# Designing a minibinder against a PTS EIIB protein

The target is the phosphotransferase system (PTS) EIIB protein from Actinomycetes.

Target sequence: MSLAQELLAAVGGRENVASLTRCWARLRFELHDTDLVDEAAVAAQDQVAIAVHQRGQYQIALRSGLLETFDELTVLLRR

Starting binder: SEEELFFEIQELQDKADEKLEAMGIDPDEKAEKVVLDFYAKKYGLKIENKSLYNYSKETLIQLFKDFLENV

Predicted complex (target, then binder):
């Protein structure tokens, strides 16, 4: 599975994602239910440097590959 | 080190997001444009890259610090 696919599953799947934006190295997820997040699965990804709940979002900072991961997530979320 | 720079930028980005929110500006996608426009105006420069992701970490630190000092 790609990083995008693994992160999407870890945040509770497509139906749990209300919106997704990006800024610099961060994915910014607005989630319907933050309790669905598998925090351990997110933290297990080598590319994840930071994962925090803040400003009403679940934010994941990636060490690399942010643009590619965001683009793929956008495709997955449109299905 | 690269890791120290990465985390310094994360802290500065959080501070910039707080300032943008206090100004009534949505920090999600607009943070990059606002910070880059400020930097270009201050230094009289053309902005060739429209995404903060493509700048060096050292330049990003300067961009964020300049923004925070002037707001």
């Amino acid at each position: 599975m790609s990083l995008a696919q693994e992160l999407l599953a870890a945040v509770g799947g497509r139906e749990n994602v209300a919106s997704l934006t990006r800024c610099w190295a961060r994915l910014r997820f607005e989630l319907h239910d933050t309790d669905l997040v598998d925090e351990a699965a997110v933290a297990a990804q080598d590319q994840v440097a930071i994962a925090v709940h803040q400003r009403g979002q679940y934010q994941i900072a990636l060490r690399s590959g942010l643009l590619e991961t965001f683009d793929e997530l956008t495709v997955l979320l449109r299905r | 080190s690269e890791e120290e720079l990465f985390f310094e930028i994360q802290e500065l980005q959080d501070k910039a997001d707080e300032k943008l929110e206090a100004m009534g500006i949505d920090p999600d996608e607009k943070a990059e444009k606002v910070v880059l426009d400020f930097y270009a105006k201050k230094y009289g420069l053309k902005i060739e890259n429209k995404s903060l992701y493509n700048y060096s970490k050292e330049t990003l630190i300067q961009l964020f610090k300049d923004f925070l000092e002037n707001v």

Every structure and binding outcome here is computed, and none has been measured.

## Round 1

What does Y53->Q + L60->K, in the binder's loop and third helix, do to the starting design?

It gives a poorer predicted binder, so the start remains the template, the best design so far. Both original residues pack against target W24, and Y53 also meets target L66 and L67. The mutant cannot be placed reliably, but polar side chains probably suit this hydrophobic patch badly.

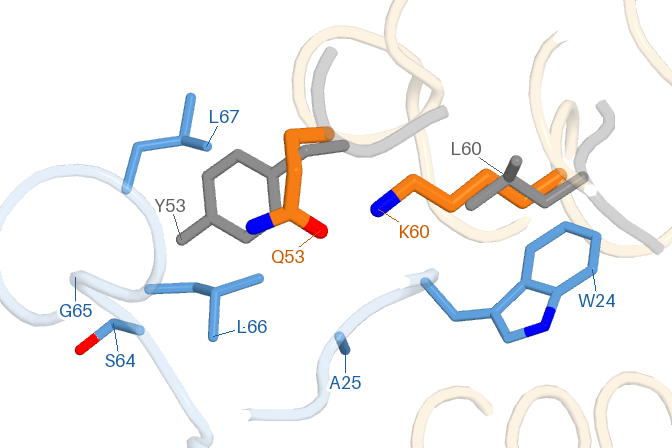
Y53->Q + L60->K, with old side chains in gray, new ones in orange and target residues, including W24, L66 and L67, in blue. Only one of the repeated predictions is pictured each time, with dashes for its possible hydrogen bonds; the description keeps to bonds found in a majority of the models.

## Round 2

How does the mutation A31->Q in helix 2 fare?

The result is a better predicted binder and becomes the template. Alanine only grazes target C23, whereas the longer glutamine rests against it, plausibly filling a gap. Binder E21 also gains a salt bridge to target R55.

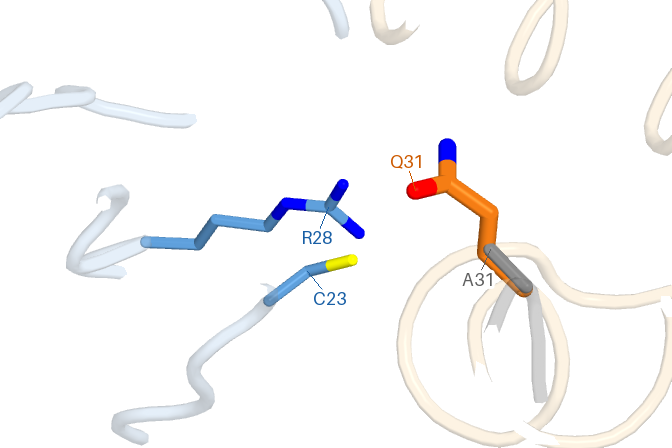
A31->Q beside target C23 and R28.

## Round 3

What follows from Q10->W + L52->F, in helix 1 and the loop?

A far better predicted binder emerges, and both mutations are carried forward. Binder Q10 touches target I50 and hydrogen-bonds to R26. Tryptophan spreads across target R26, I50, Q59, I60 and A61, with a backbone hydrogen bond to R26. Binder F52 keeps leucine's contact with target W24 and adds C23. The rings probably bury more surface, though neither can be credited alone.

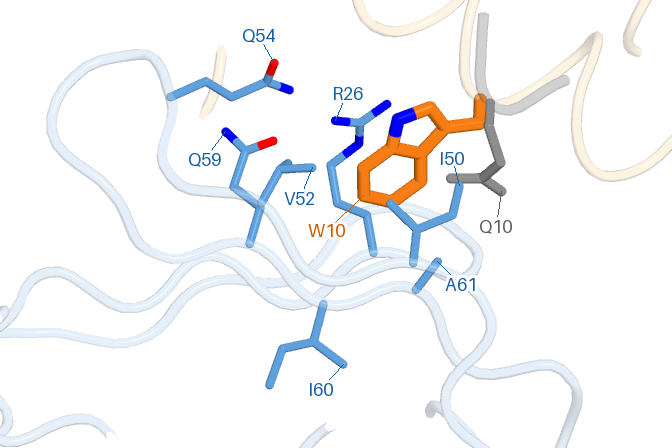
Q10->W among target R26, I50, Q59, I60 and A61.

## Round 4

What happens with L60->K alone, in helix 3?

The design is a far poorer predicted binder. Leucine lies against target W24, while lysine finds no lasting partner, and binder F6 loses target W24, A25 and R63. The target's indole ring seems to need a hydrophobic neighbour here.

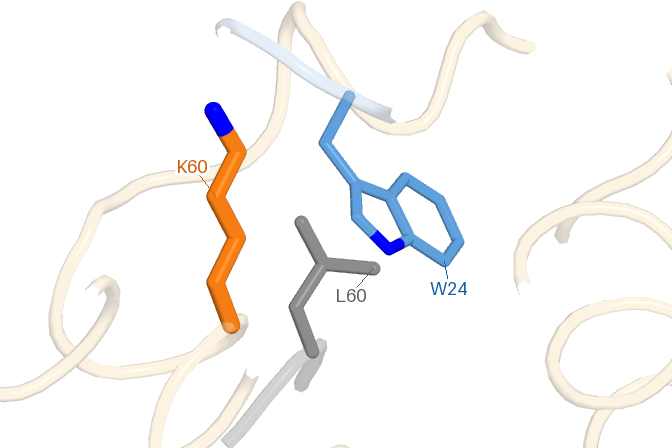
L60->K next to target W24.

## Round 5

How does I9->W in helix 1 compare with the template?

It is a much poorer predicted binder. The new ring retains isoleucine's contact with target W24 and adds A25, but binder F6 loses target W24, L62 and R63. The extra bulk may crowd a useful neighbour out of position.

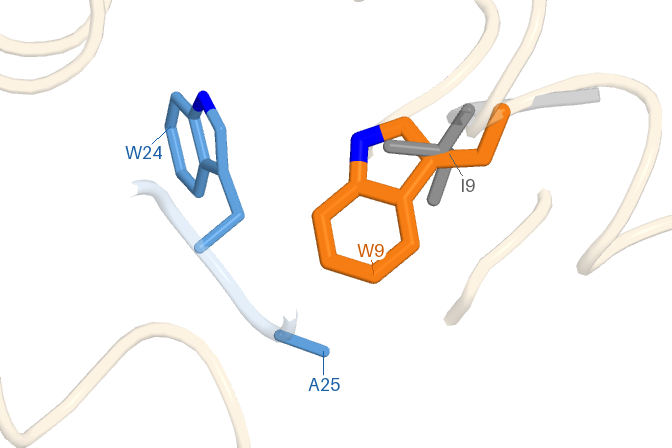
I9->W near target W24 and A25.

## Round 6

What is the effect of the charge reversal E11->R in helix 1?

The mutant is about as good a predicted binder as the template, which stays unchanged. Neither side chain holds a contact with the target, which likely explains the tolerance.

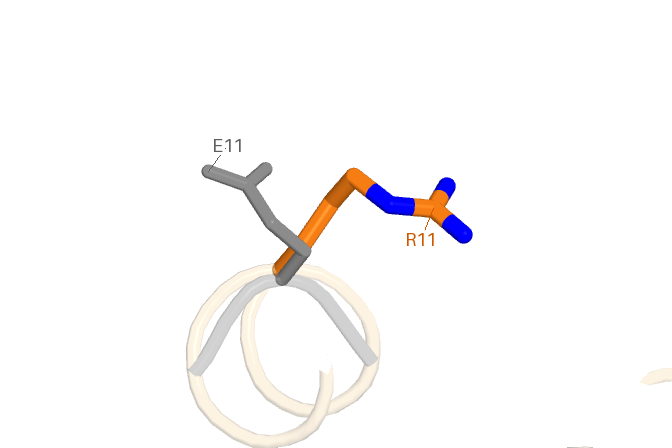
E11->R, with no target residue near enough to draw.

## Round 7

Where does E21->P + L60->A, in helices 1 and 3, lead?

It leads to a far poorer predicted binder. Proline gives up the salt bridge and packing with target R55, and alanine no longer reaches target W24. Proline can also distort a helix, so either mutation could be responsible.

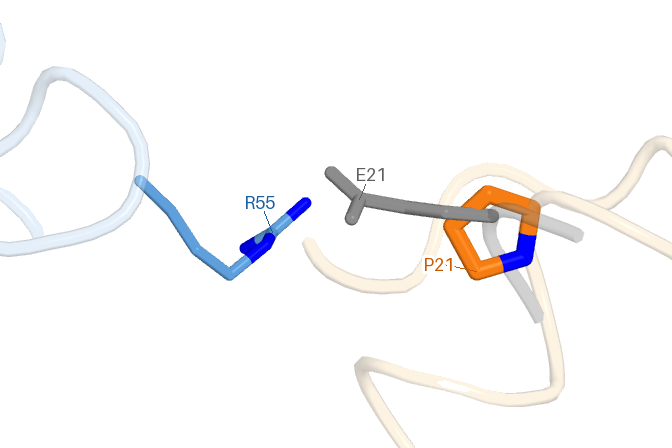
E21->P beside target R55.

## Round 8

What comes of Q13->D + Y53->R, in helix 1 and the loop?

This pair makes a much poorer predicted binder. Aspartate forms a salt bridge with target R26 but loses glutamine's hydrogen bond to the target C23 backbone and its packing against W24. Arginine keeps tyrosine's contact with target L67, but leaves target W24 and approaches the like-charged R22. Lost packing and repulsion may outweigh the new ion pairing.

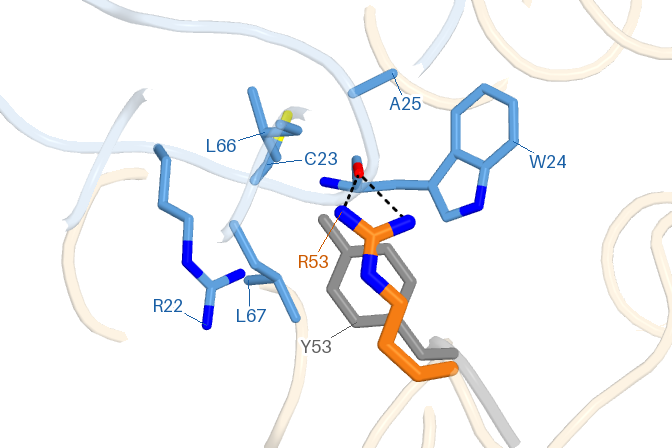
Y53->R near target R22, W24, L66 and L67.

## Round 9

How does the design respond to F7->L + Q13->M, both in helix 1?

It becomes a far poorer predicted binder. Leucine keeps target I50 but loses A49. Methionine lies against target C23, W24 and R26 without glutamine's hydrogen bonds, and binder W10 loses its own bond to target R26. Packing alone may be insufficient at position 13, although the smaller residue at 7 could contribute.

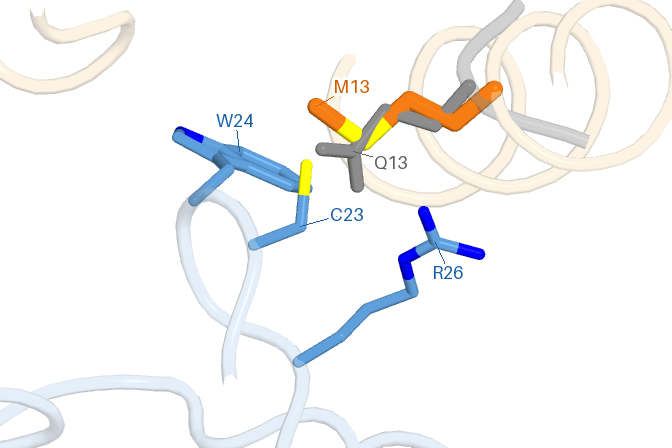
Q13->M among target C23, W24 and R26.

## Round 10

What difference does D17->N in helix 1 make?

A much poorer predicted binder results. Aspartate forms salt bridges with target R28 and R55, whereas the similarly sized, neutral asparagine only rests against R55. Binder W10 and Q13 lose some contacts too. This single mutation suggests that the negative charge helps seat the helix.

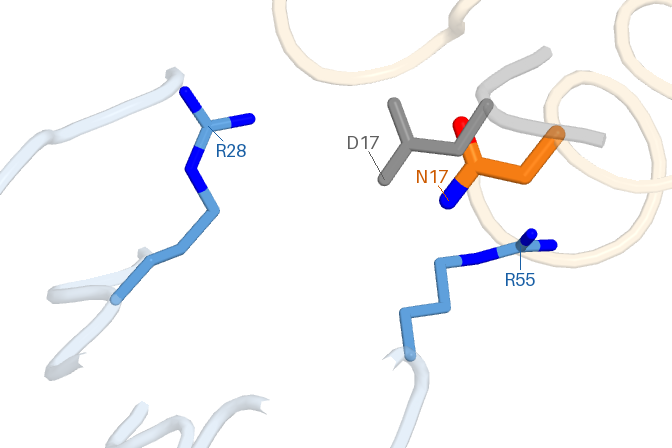
D17->N beside target R28 and R55.

## Round 11

How does Q13->L + P27->E, in helices 1 and 2, turn out?

The mutant is a far poorer predicted binder. Its position on the target is uncertain, so new contacts cannot be read. Leucine's side chain cannot replace glutamine's hydrogen bonds to target C23 and R26, which is one possible cause. Binder P27 only brushes target R28 and R55, though its rigidity may matter.

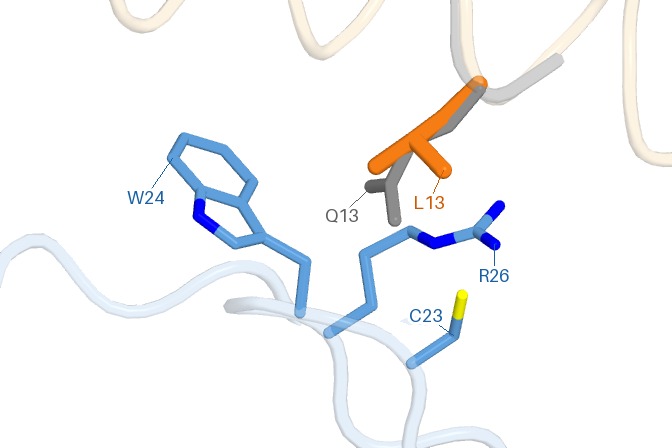
Q13->L with target C23, W24 and R26.

## Round 12

What does E3->K + D28->V, in helices 1 and 2, produce?

It produces a much poorer predicted binder. Position 3 loses its salt bridge to target R63. Valine still touches target T21, but lacks aspartate's salt bridges to target R28 and R55 and its hydrogen bond to Q57. Removing acids probably weakens the match to this arginine-rich surface.

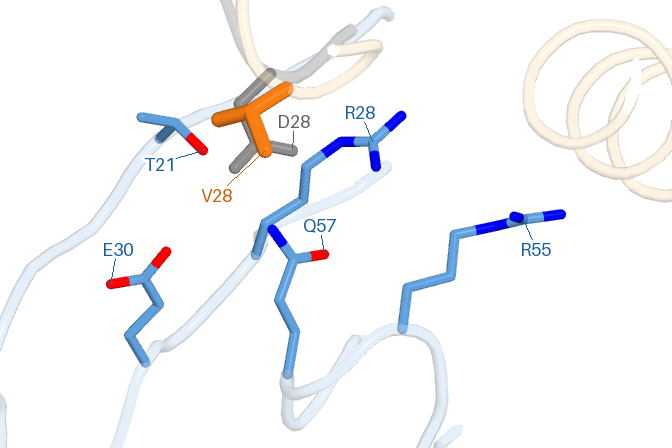
D28->V among target T21, R28, E30, R55 and Q57.

## Round 13

How do the conservative swaps F7->W + E21->D in helix 1 perform?

Together they yield a far poorer predicted binder. Tryptophan meets target A49 and I50 as phenylalanine does, and aspartate keeps the salt bridge to target R55 without the packing. Meanwhile, binder F6 loses target A61, L62 and R63, so part of the cost may be indirect.

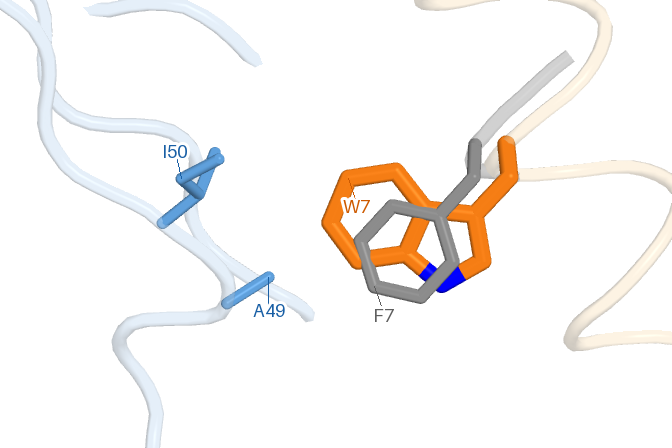
F7->W next to target A49 and I50.

## Round 14

What is the outcome of D17->E + P27->H, in helices 1 and 2?

The template is by far the better predicted binder. Glutamate preserves the salt bridges to target R28 and R55 but not the packing against R55, and histidine loses proline's faint contacts. Binder E21 also loses its bridge to target R55. Length may matter alongside charge at position 17, though the proline replacement clouds that reading.

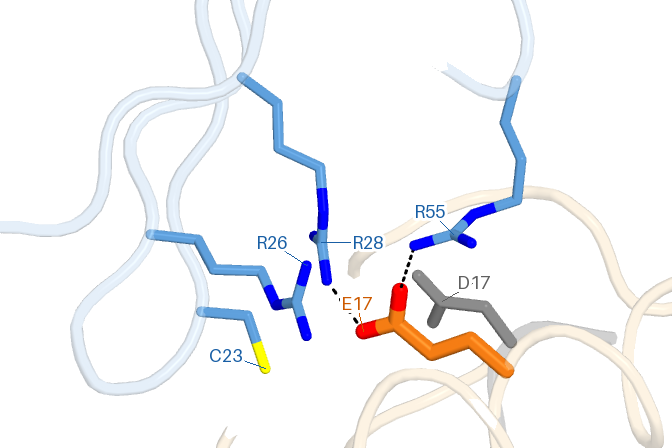
D17->E near target C23, R26, R28 and R55.

## Round 15

What happens when helix 1 carries I9->R?

This is a far poorer predicted binder. Isoleucine sits against target W24, and the arginine variant has no dependable modelled placement. Together with I9->W, this suggests that the site prefers a compact hydrophobic side chain.

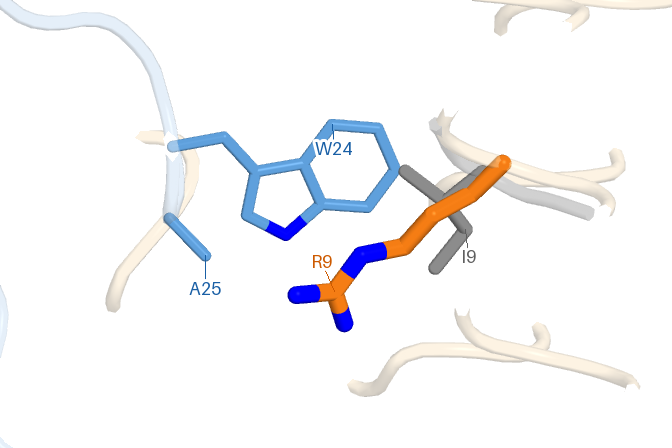
I9->R with target W24 and A25.

## Round 16

How does D17->S + E29->L, in helices 1 and 2, compare?

It is a poorer predicted binder. Serine loses the salt bridges to target R28 and R55, and leucine loses glutamate's glancing contact with target T21. The missing charge at 17 is again a likely cause, but the contacts do not explain why the drop is smaller than with D17->N.

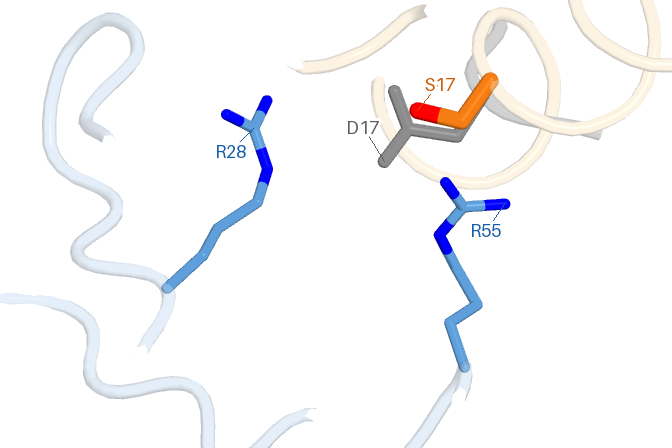
D17->S beside target R28 and R55.

## Round 17

What results from E3->D + D28->G, in helices 1 and 2?

The pair gives a much poorer predicted binder. Binder D3 still pairs with target R63. Glycine offers only a backbone hydrogen bond to target R28, in place of aspartate's network with target R28, R55 and Q57. That points toward position 28, where glycine may also loosen the helix, though the mutation is not tested alone.

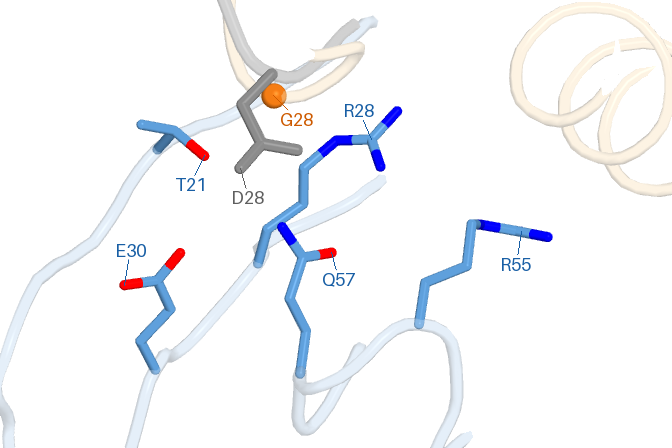
D28->G among target T21, R28, R55 and Q57.

## Round 18

How does Y53->W + L63->A, in the loop and helix 3, fare?

The mutant is a better predicted binder and takes over as the template. Tryptophan keeps tyrosine's hydrogen bond to the target W24 backbone and its packing against W24 and L67, while adding target A25 and L66. Binder position 63 has no stable target contact before or after. Broader aromatic coverage is a plausible reason, but an effect of the alanine cannot be excluded.

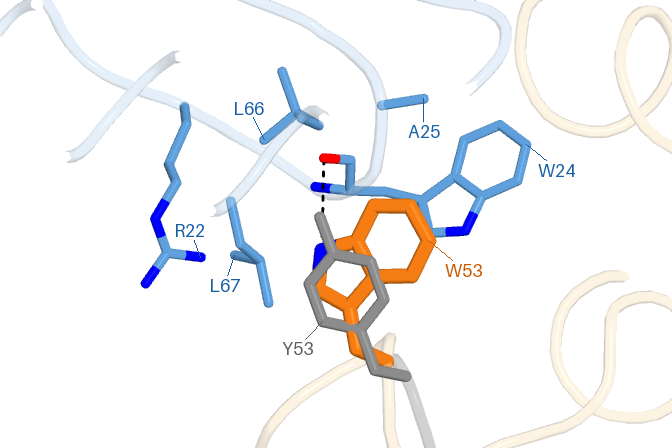
Y53->W near target W24, A25, L66 and L67.

## Round 19

What does F7->I + D17->Q in helix 1 bring?

It brings a far poorer predicted binder, which sits differently on the target. Position 7 moves from target A49 and I50 to Q54, and position 17 trades its salt bridges with target R28 and R55 for contact with C23. Changing two anchors at once may let the helix slip.

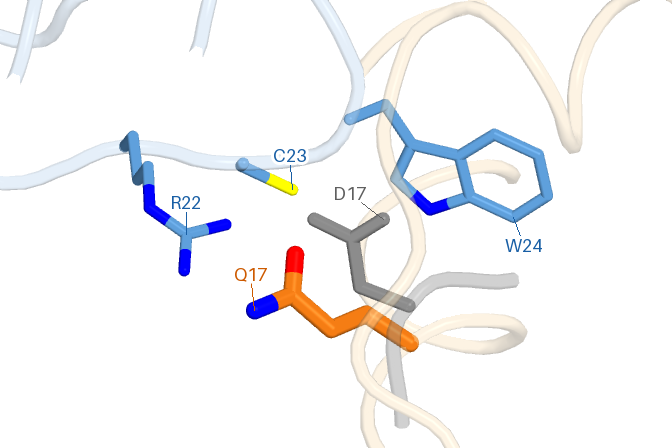
D17->Q near target R22, C23 and W24, with the old binder superimposed on the new pose.

## What the predictions favor

The best predicted binder is the round 18 design, far better than the start and with a confidently modelled interface. It carries Q10->W + A31->Q + L52->F + Y53->W + L63->A.

Final binder: SEEELFFEIWELQDKADEKLEAMGIDPDEKQEKVVLDFYAKKYGLKIENKSFWNYSKETLIQAFKDFLENV

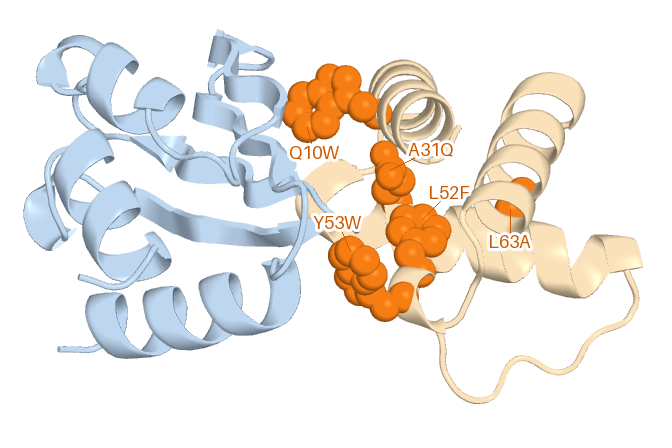
The final complex, with the target pale blue, the binder pale orange and side chains that differ from the start as orange spheres.

The predictions favor a hydrophobic collar around target W24, formed chiefly by binder F6, I9, F52, W53 and L60. Aliphatic side chains suit positions 9 and 60, while the loop accommodates large aromatics at 52 and 53. Binder F7 and W10 cover the target strands around I50, and binder Q31 rests against target C23. The aromatics at 10, 52 and 53 all arrive in paired mutations, so their individual worth remains an inference.

On the polar side, the models favor glutamine at binder position 13, hydrogen-bonded to target R26 and the C23 backbone. They also favor acids facing the target's arginines: binder D14 with target R26, binder D17 with target R28 and R55, binder E21 with target R55, and binder D28 with target R28. Aspartate at 17 has the most direct support.

The predictions argue against positive charges in the collar, extra bulk beside binder F6, replacing binder Q13 and removing the acids at 17 and 28. A new contact appears most useful when it leaves the neighbouring anchors in place.